An arginine, able to offer both a positive charge and a long, flat surface, sits on a strand of the target beside a tryptophan and a leucine. The target is a LytTR family transcriptional regulator DNA-binding domain-containing protein from Fibrella, and the binder is a nanobody. Every structure and outcome described here is computed rather than measured.

Target sequence: MTTASQTAPGPTKIAGTPPQATLQIYQHNMGQQRMPVCELVLLQSNANYTWLVWTNGQRLLMPRTLKYYESKLPTSGFVRLHRNCTVNVQHIKAITRKVRVVEVQLSNGVCLTVARRRWTLVKRQFSQLGIS

Starting nanobody: EVQLVESGGGLVQPGGSLRLSCAASGSLSSNTDMAWYRQAPGKGRELVAGINSNGYATYADSVKGRFTISRDNAKNTLYLQMNSLRPEDTAVYYCAFYEWVSPYIPKTDYWGQGTLVTVSS

This is the structural model for those sequences.
């Protein structure tokens, strides 16, 4: 039997998000800002626009698509739960399997659902990131 | 019930300026984000600018540097200063208020009736 006593215990919750990755955001009254990606909780589509939701409760409605902002994020550390929502895995607090859906609870209190039929794809992405 | 009323639209020549206002009647939580949208004839409604409860403003590329969004929280009023206006800015402008129960839980979205801005020589 191989034991965990020979390796550092407690795998990290996520792998691959750089510690100080930033997302550049222009705000007219404050100029160009670099917001830390580790504080970004989720991206939510609003038609062709995107809510960026941060840990401090800040919400920014951005004039670009969800796909645009996804292209600016690290390739790991974020998972698309459905066409309108992408979450930072660092901020997933709990996953609860129910009869028809899987519920994903985030650190900011937001609770999102993934249909059971889509869960297989999402679960694979979590496994690839080292999340069980 | 919250009602939003836009004002300040009108006819203006290219290069001119207008200031739009959007006043809310009724009570809103302090956790409200606000935005201006516009809809040109034959086109879909598009986001022009947004401003969150902390005062952070965002702008569509087409208006950046020409338009300034602002808010007066004591009056629950949203403004849009539009400078260097162009014919392609012609549209009905709508204000939207996004009310939240808490920083994380949405409550209600409110929309105004619209105010027409025509930019023509």
């Amino acid at each position: 039997m191989t034991t965990a006593s020979q390796t550092a215990p407690g795998p990290t919750k996520i792998a691959g998000t750089p510690p100080q990755a930033t997302l550049q955001i222009y705000q007219h009254n404050m100029g160009q800002q670099r917001m830390p990606v580790c504080e970004l909780v989720l991206l939510q589509s609003n038609a062709n626009y995107t809510w960026l939701v941060w840990t401090n409760g800040q919400r920014l409605l951005m004039p670009r698509t969800l796909k645009y902002y996804e292209s600016k994020l690290p390739t790991s550390g974020f998972v698309r739960l459905h066409r309108n929502c992408t979450v930072n895995v660092q901020h997933i607090k709990a996953i609860t399997r129910k009869v028809r859906v899987v519920e994903v609870q985030l650190s900011n209190g937001v609770c999102l659902t993934v249909a059971r039929r889509r869960w297989t794809l999402v679960k694979r992405q979590f496994s690839q990131l080292g999340i069980s | 019930e919250v009602q939003l009323v836009e004002s300040g639209g009108g006819l203006v020549q290219p290069g001119g300026s207008l200031r739009l206002s959007c006043a809310a009647s009724g009570s809103l939580s302090s956790n409200t984000d606000m935005a201006w949208y516009r809809q040109a004839p034959g086109k879909g409604r598009e986001l022009v600018a947004g401003i969150n409860s902390n005062g952070y403003a965002t702008y569509a590329d087409s208006v950046k540097g020409r338009f300034t969004i602002s808010r007066d929280n004591a009056k629950n009023t949203l403004y849009l200063q539009m400078n260097s206006l162009r014919p392609e800015d012609t549209a009905v402008y709508y204000c939207a208020f996004y009310e939240w129960v808490s920083p994380y839980i949405p409550k209600t979205d409110y929309w105004g009736q619209g105010t027409l801005v025509t930019v023509s020589s």

Numbering runs sequentially along each chain and follows no antibody scheme. In the starting model, all three CDRs reach that arginine, the target's Arg59, while the nanobody's framework meets the target's Tyr49, Leu61, Pro63 and Arg64. Each mutant is made from the current lead and compared with it, beginning with this design.

The mutant A35S+S53D+Y104N is predicted to be very harmful. The binder's Ala35 in CDR1 and Ser53 in CDR2 only graze the target's Leu61 and Arg59, respectively. Tyr104 in CDR3 does more, hydrogen bonding to the backbone of the target's Thr55 and resting against its Asn108 and Val110. The mutant cannot be placed reliably on the target. Losing the ring is a plausible cause, though the three mutations cannot be separated.

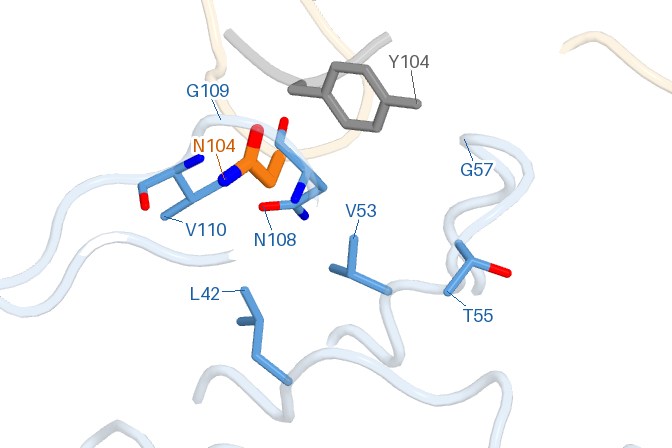
Y104N laid onto the lead's pose near the target's Thr55, Asn108 and Val110, with the old side chain gray, the new one orange and target residues blue. Dashes in these pictures mark polar contacts in a single prediction; only those that persist from model to model count as bonds in the text.

D33V+P103L is also predicted to do great harm. The binder's Asp33 in CDR1 lies against the target's Trp51 and forms a salt bridge with its Arg59, which also hydrogen bonds to the backbone of Pro103 in CDR3. Valine cannot pair with a charge, and leucine removes proline's restraint on the loop. Either could explain why no dependable complex emerges.

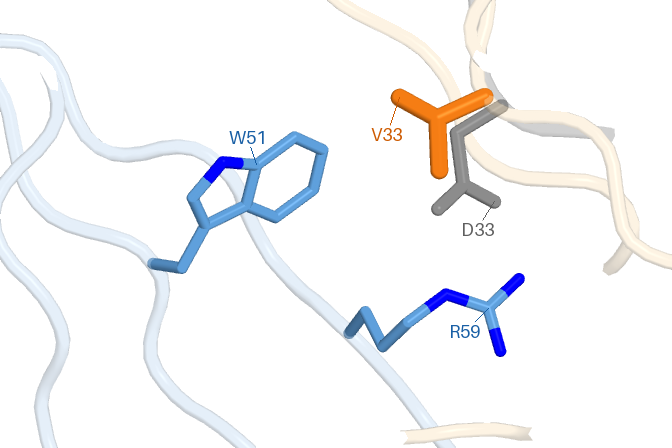
D33V laid onto the lead's pose beside the target's Trp51 and Arg59.

T58S, in CDR2, is predicted to be harmless, with no clear gain. Like threonine, serine hydrogen bonds to the backbone of the target's Leu61 and touches its Met62. The hydroxyl survives and the methyl group seems dispensable. The starting design remains the current lead.

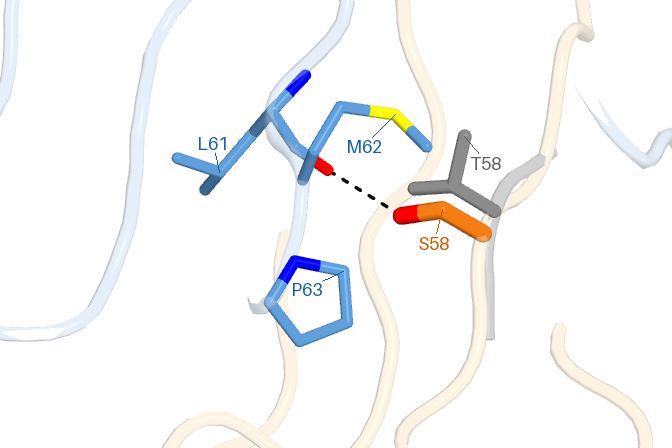
T58S beside the target's Leu61, Met62 and Pro63.

For Y98S, the prediction is severe harm. The binder's Tyr98 in CDR3 lies against the target's Trp51 and Leu61, and with serine there the model finds no convincing arrangement. This single mutation suggests that the hydrophobic patch needs a large side chain to cover it, a job that a hydroxyl alone cannot do.

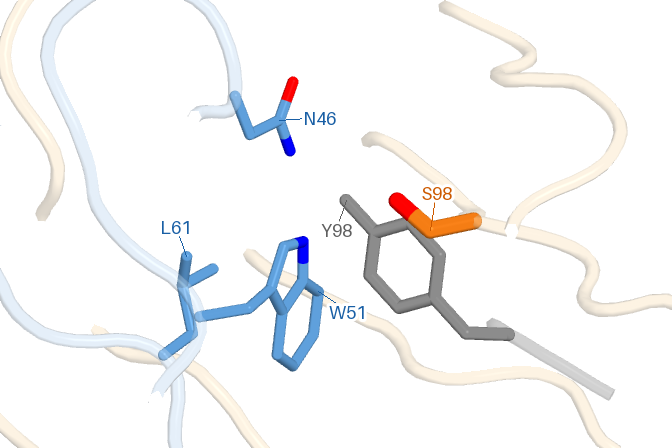
Y98S near the target's Asn46, Trp51 and Leu61.

N31Y+Y56R is predicted to be strongly harmful. In the lead, Asn31 in CDR1 hydrogen bonds to the target's Arg59, and Tyr56 in CDR2 spreads over the target's Gln27, Met30 and Gln58. The mutant puts a bulky ring in place of a small polar group, and a flexible cation in place of a ring. Its position on the target is uncertain, and either exchange may be responsible.

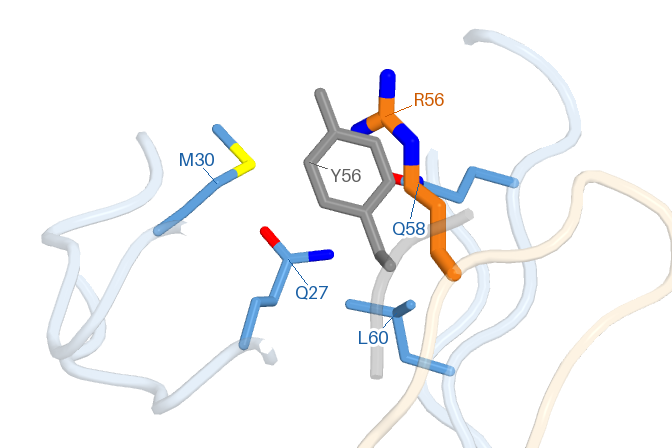
Y56R near the target's Gln27, Met30, Gln58 and Leu60.

With Y98G+Y104N, the predicted harm is again large. CDR3 gives up both the ring that covers the target's Trp51 and Leu61 and the ring that reaches its Thr55, Asn108 and Val110, and no reliable pose remains. Since shrinking Tyr98 is damaging by itself, this mutant says little about Tyr104.

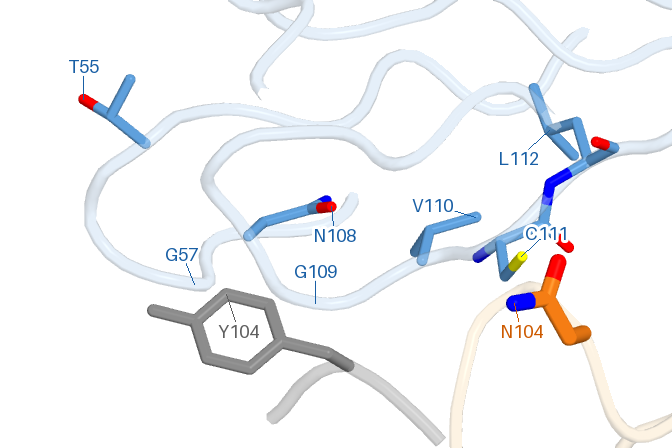
Y104N laid onto the lead's pose near the target's Thr55, Asn108 and Val110.

Y56H+S102T+Y104W is predicted to be harmful, though less drastically. Both binder positions 56 and 104 stay aromatic, but histidine offers less surface to the target's Gln27, Met30 and Gln58, and tryptophan lacks tyrosine's hydroxyl for the backbone of its Thr55. Threonine adds a methyl group where Ser102 in CDR3 just brushes the target's Arg59. Keeping rings may soften the loss, but the placement is too uncertain to tell.

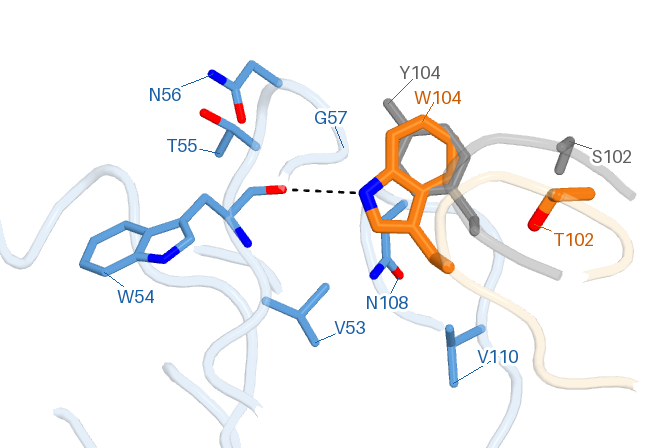
Y104W and S102T, with the target's Val53, Thr55, Asn108 and Val110.

The combination N31E+N52D+Y56Q is predicted to be highly harmful. The binder's Asn31 hydrogen bonds to the target's Arg59, and Asn52 in CDR2 to that residue's backbone. Acids might seem suited to an arginine, but aspartate cannot donate a hydrogen bond as asparagine can, and glutamine removes the Tyr56 ring. With no credible complex to inspect, the cause stays open.

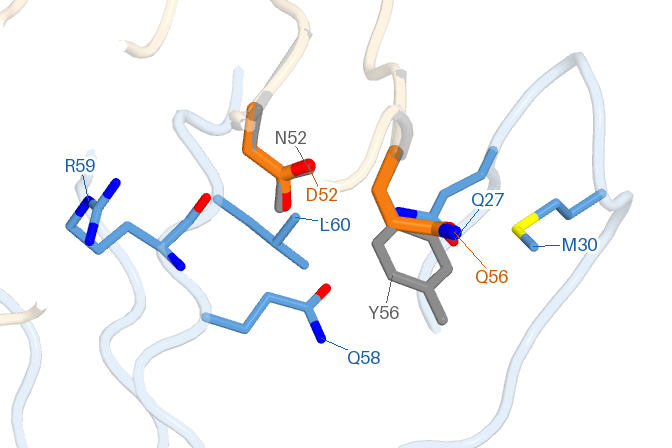
Y56Q and N52D laid onto the lead's pose near the target's Gln27, Met30, Gln58 and Arg59.

Heavy harm is predicted for N31Y+W100G+Y104D. The binder's Trp100 in CDR3 leans on the target's Arg59, and glycine leaves no side chain to do so. The mutant also replaces Asn31, another partner of that arginine, and the Tyr104 ring near the target's Val110. It has no well-defined pose, and these losses cannot be weighed individually.

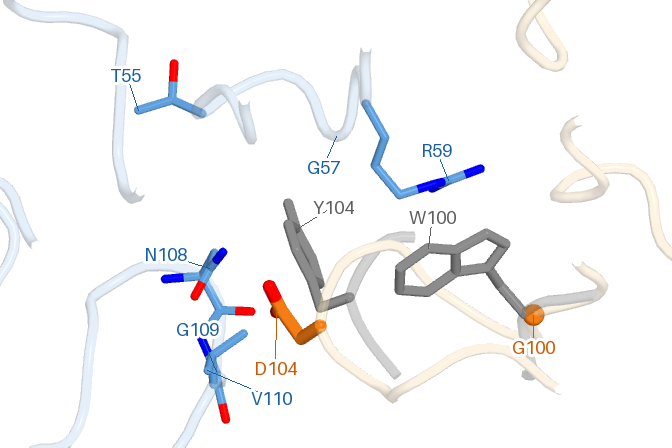
Y104D and W100G laid onto the lead's pose near the target's Thr55, Arg59 and Val110.

T58R+Y59R+S102T is predicted to be very harmful. In the binder's CDR2, Thr58 hydrogen bonds to the backbone of the target's Leu61, and Tyr59 touches the target's His28. Two long cations here may fit poorly on a surface that already carries Arg64, and the change at the binder's Ser102 could also contribute. No trustworthy pose is found, and the starting design is still the current lead.

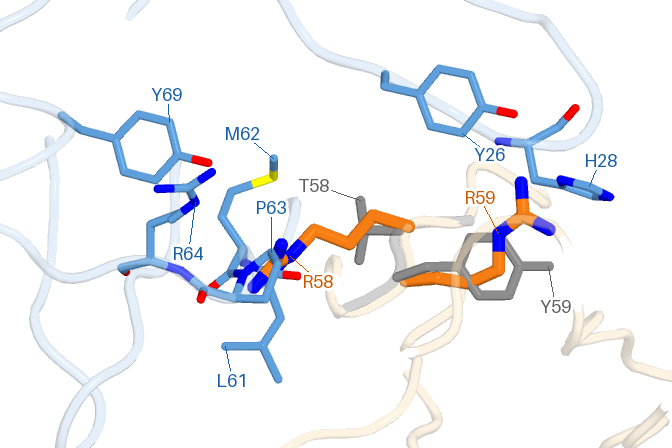
T58R and Y59R laid onto the lead's pose near the target's His28, Leu61, Met62 and Arg64.

T58S+W100F is predicted to be helpful. The binder's Ser58 keeps threonine's contacts, while Phe100 touches the target's Trp51 as well as its Arg59. Nearby, the binder's Asp33 now hydrogen bonds to Trp51, and its Pro103 meets the target's Gly57. The target's Tyr49 trades a hydrogen bond with the backbone of the binder's Leu47 for one with the binder's Tyr37. Since T58S alone makes little difference, the smaller ring is the likelier source of the gain. Both mutations pass into the current lead.

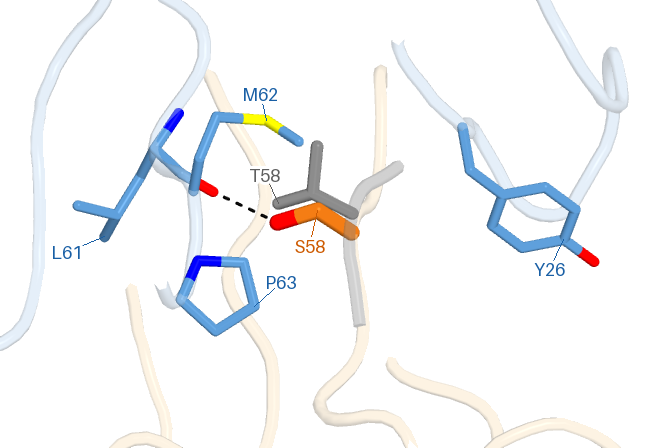
T58S near the target's Tyr26, Leu61, Met62 and Pro63.

S58N+V101P+P103G is predicted to be harmful. The binder's Asn58 still touches the target's Met62 but loses the hydrogen bond to the Leu61 backbone. In CDR3, position 101 makes no lasting contact as either valine or proline, and Gly103 exchanges contact with the target's Gly57 for a backbone hydrogen bond to its Arg59. The lost bond at position 58 may matter, as may moving a proline within the loop.

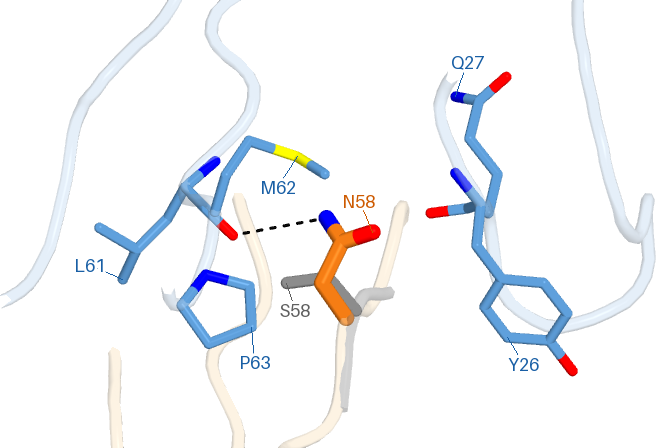
S58N near the target's Tyr26, Leu61, Met62 and Pro63.

For D109N, the prediction is harm. The binder's Asp109 in CDR3 has no persistent target contact, and asparagine only skims the target's Asn46. Yet the loop's contacts change: Tyr104 moves from the target's Val41 toward its Gly57, and Ile105 leaves the target's Val110. The acid may help shape CDR3, although the contacts do not establish this.

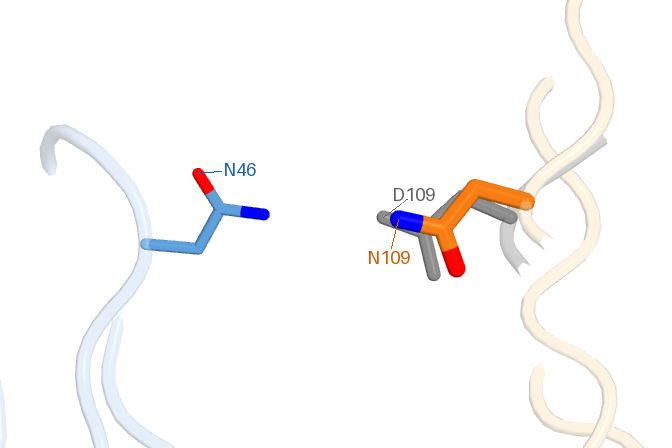
D109N beside the target's Asn46.

D109I is predicted to be far more harmful, and the model no longer settles on a pose. Isoleucine removes the polarity as well as the charge of the binder's Asp109. Together with the asparagine result, this suggests an indirect role for aspartate, which a similar amide only partly fills.

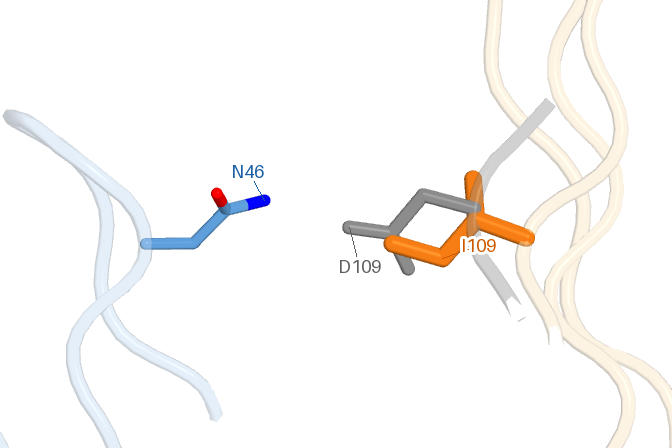
D109I beside the target's Asn46.

P103Y is predicted to cause severe harm. In the current lead, Pro103 sits against the target's Gly57, where a residue without a side chain allows close approach. Tyrosine may be too large for this spot, or may disturb the turn of CDR3. The mutant's placement is too doubtful to distinguish the two.

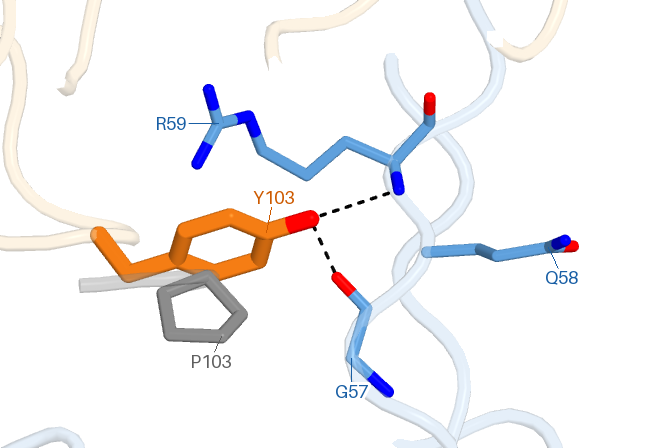
P103Y near the target's Gly57, Gln58 and Arg59.

D33E+F100D+P103A is predicted to be helpful. The binder's Glu33 keeps the salt bridge to the target's Arg59 and lies along both that residue and Trp51, though the hydrogen bond to Trp51 goes. Asp100 gives up the ring's contact with Trp51 but forms its own salt bridge to Arg59, which Ala103 only grazes. Surrounding the arginine with acids is a plausible benefit, but no mutation is isolated and the whole pose shifts.

In the new pose, the binder's Asn52 and Asn54 engage the target's Gln58, and its Leu47 regains the backbone hydrogen bond to the target's Tyr49. The binder's Tyr37 leaves Tyr49, and its Tyr59 leaves the target's His28. All three mutations are carried forward.

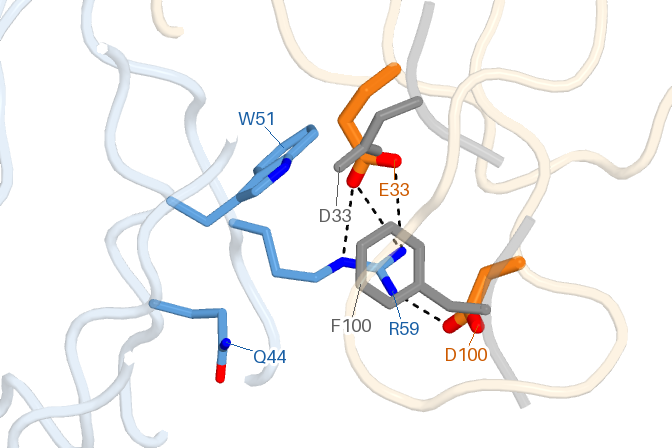
D33E and F100D with the target's Gln44, Trp51 and Arg59.

G55L, in CDR2, is predicted to be helpful. Glycine and leucine make the same backbone-to-backbone hydrogen bond with the target's His28. The neighboring Tyr56 gains contact with the target's Gln33, while the binder's Ser58 and Tyr59 lose touch with the target's Leu60 and Tyr26, respectively. Leucine may restrict the loop usefully, but the contacts give no clear explanation. The mutation is kept.

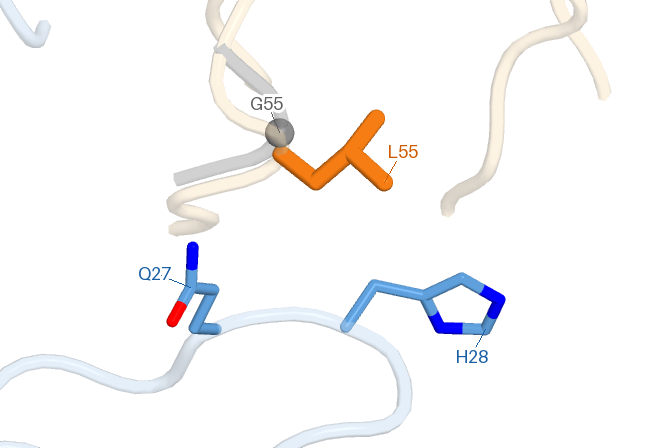
G55L beside the target's Gln27 and His28.

This mutant is the best design overall. It carries D33E+G55L+T58S+W100D+P103A, has a confidently modelled interface, and is predicted to be far better than the start.

Final nanobody: EVQLVESGGGLVQPGGSLRLSCAASGSLSSNTEMAWYRQAPGKGRELVAGINSNLYASYADSVKGRFTISRDNAKNTLYLQMNSLRPEDTAVYYCAFYEDVSAYIPKTDYWGQGTLVTVSS

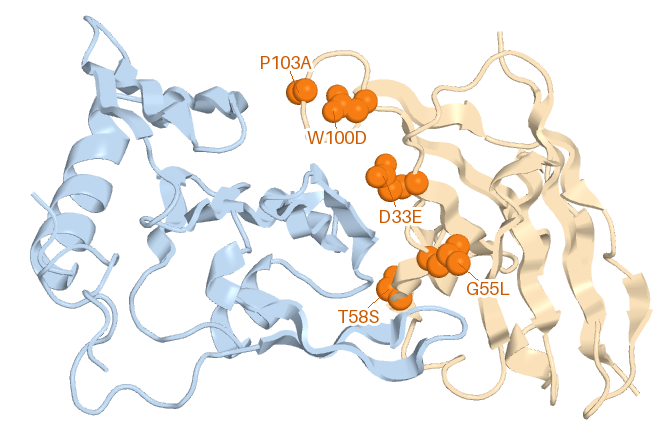
The final complex, with the target pale blue, the binder pale orange and the side chains that differ from the start as orange spheres.

The predictions favor a binder that pairs an acid with the target's Arg59 and covers the neighboring Trp51 and Leu61. Glutamate at binder position 33 supplies the charge and Tyr98 the large ring, supported by Ile105 and Pro106 against Trp51. Position 100 accepts an aromatic residue or, alongside Glu33 and Ala103, an aspartate, although that second salt bridge is not among the final model's contacts.

In CDR2, the models favor a small hydroxyl side chain at position 58 for the target's Leu61 backbone, and leucine over glycine at 55. Backbone hydrogen bonds from binder positions 54, 55 and 57 hold the target's Tyr26 to His28 stretch. Asn52, Tyr56 and, in CDR3, Tyr104 are worth keeping, though they are only ever changed in combination. In the framework, Leu47 covers the target's Tyr49, Leu61 and Pro63, and Asp61 pairs with the target's Arg64, despite the like charge of the binder's Lys64 nearby.

The clearest predicted penalties come from shrinking the binder's Tyr98, placing a bulky ring at 103 and replacing Asp109, which seems to matter even without a steady contact with the target.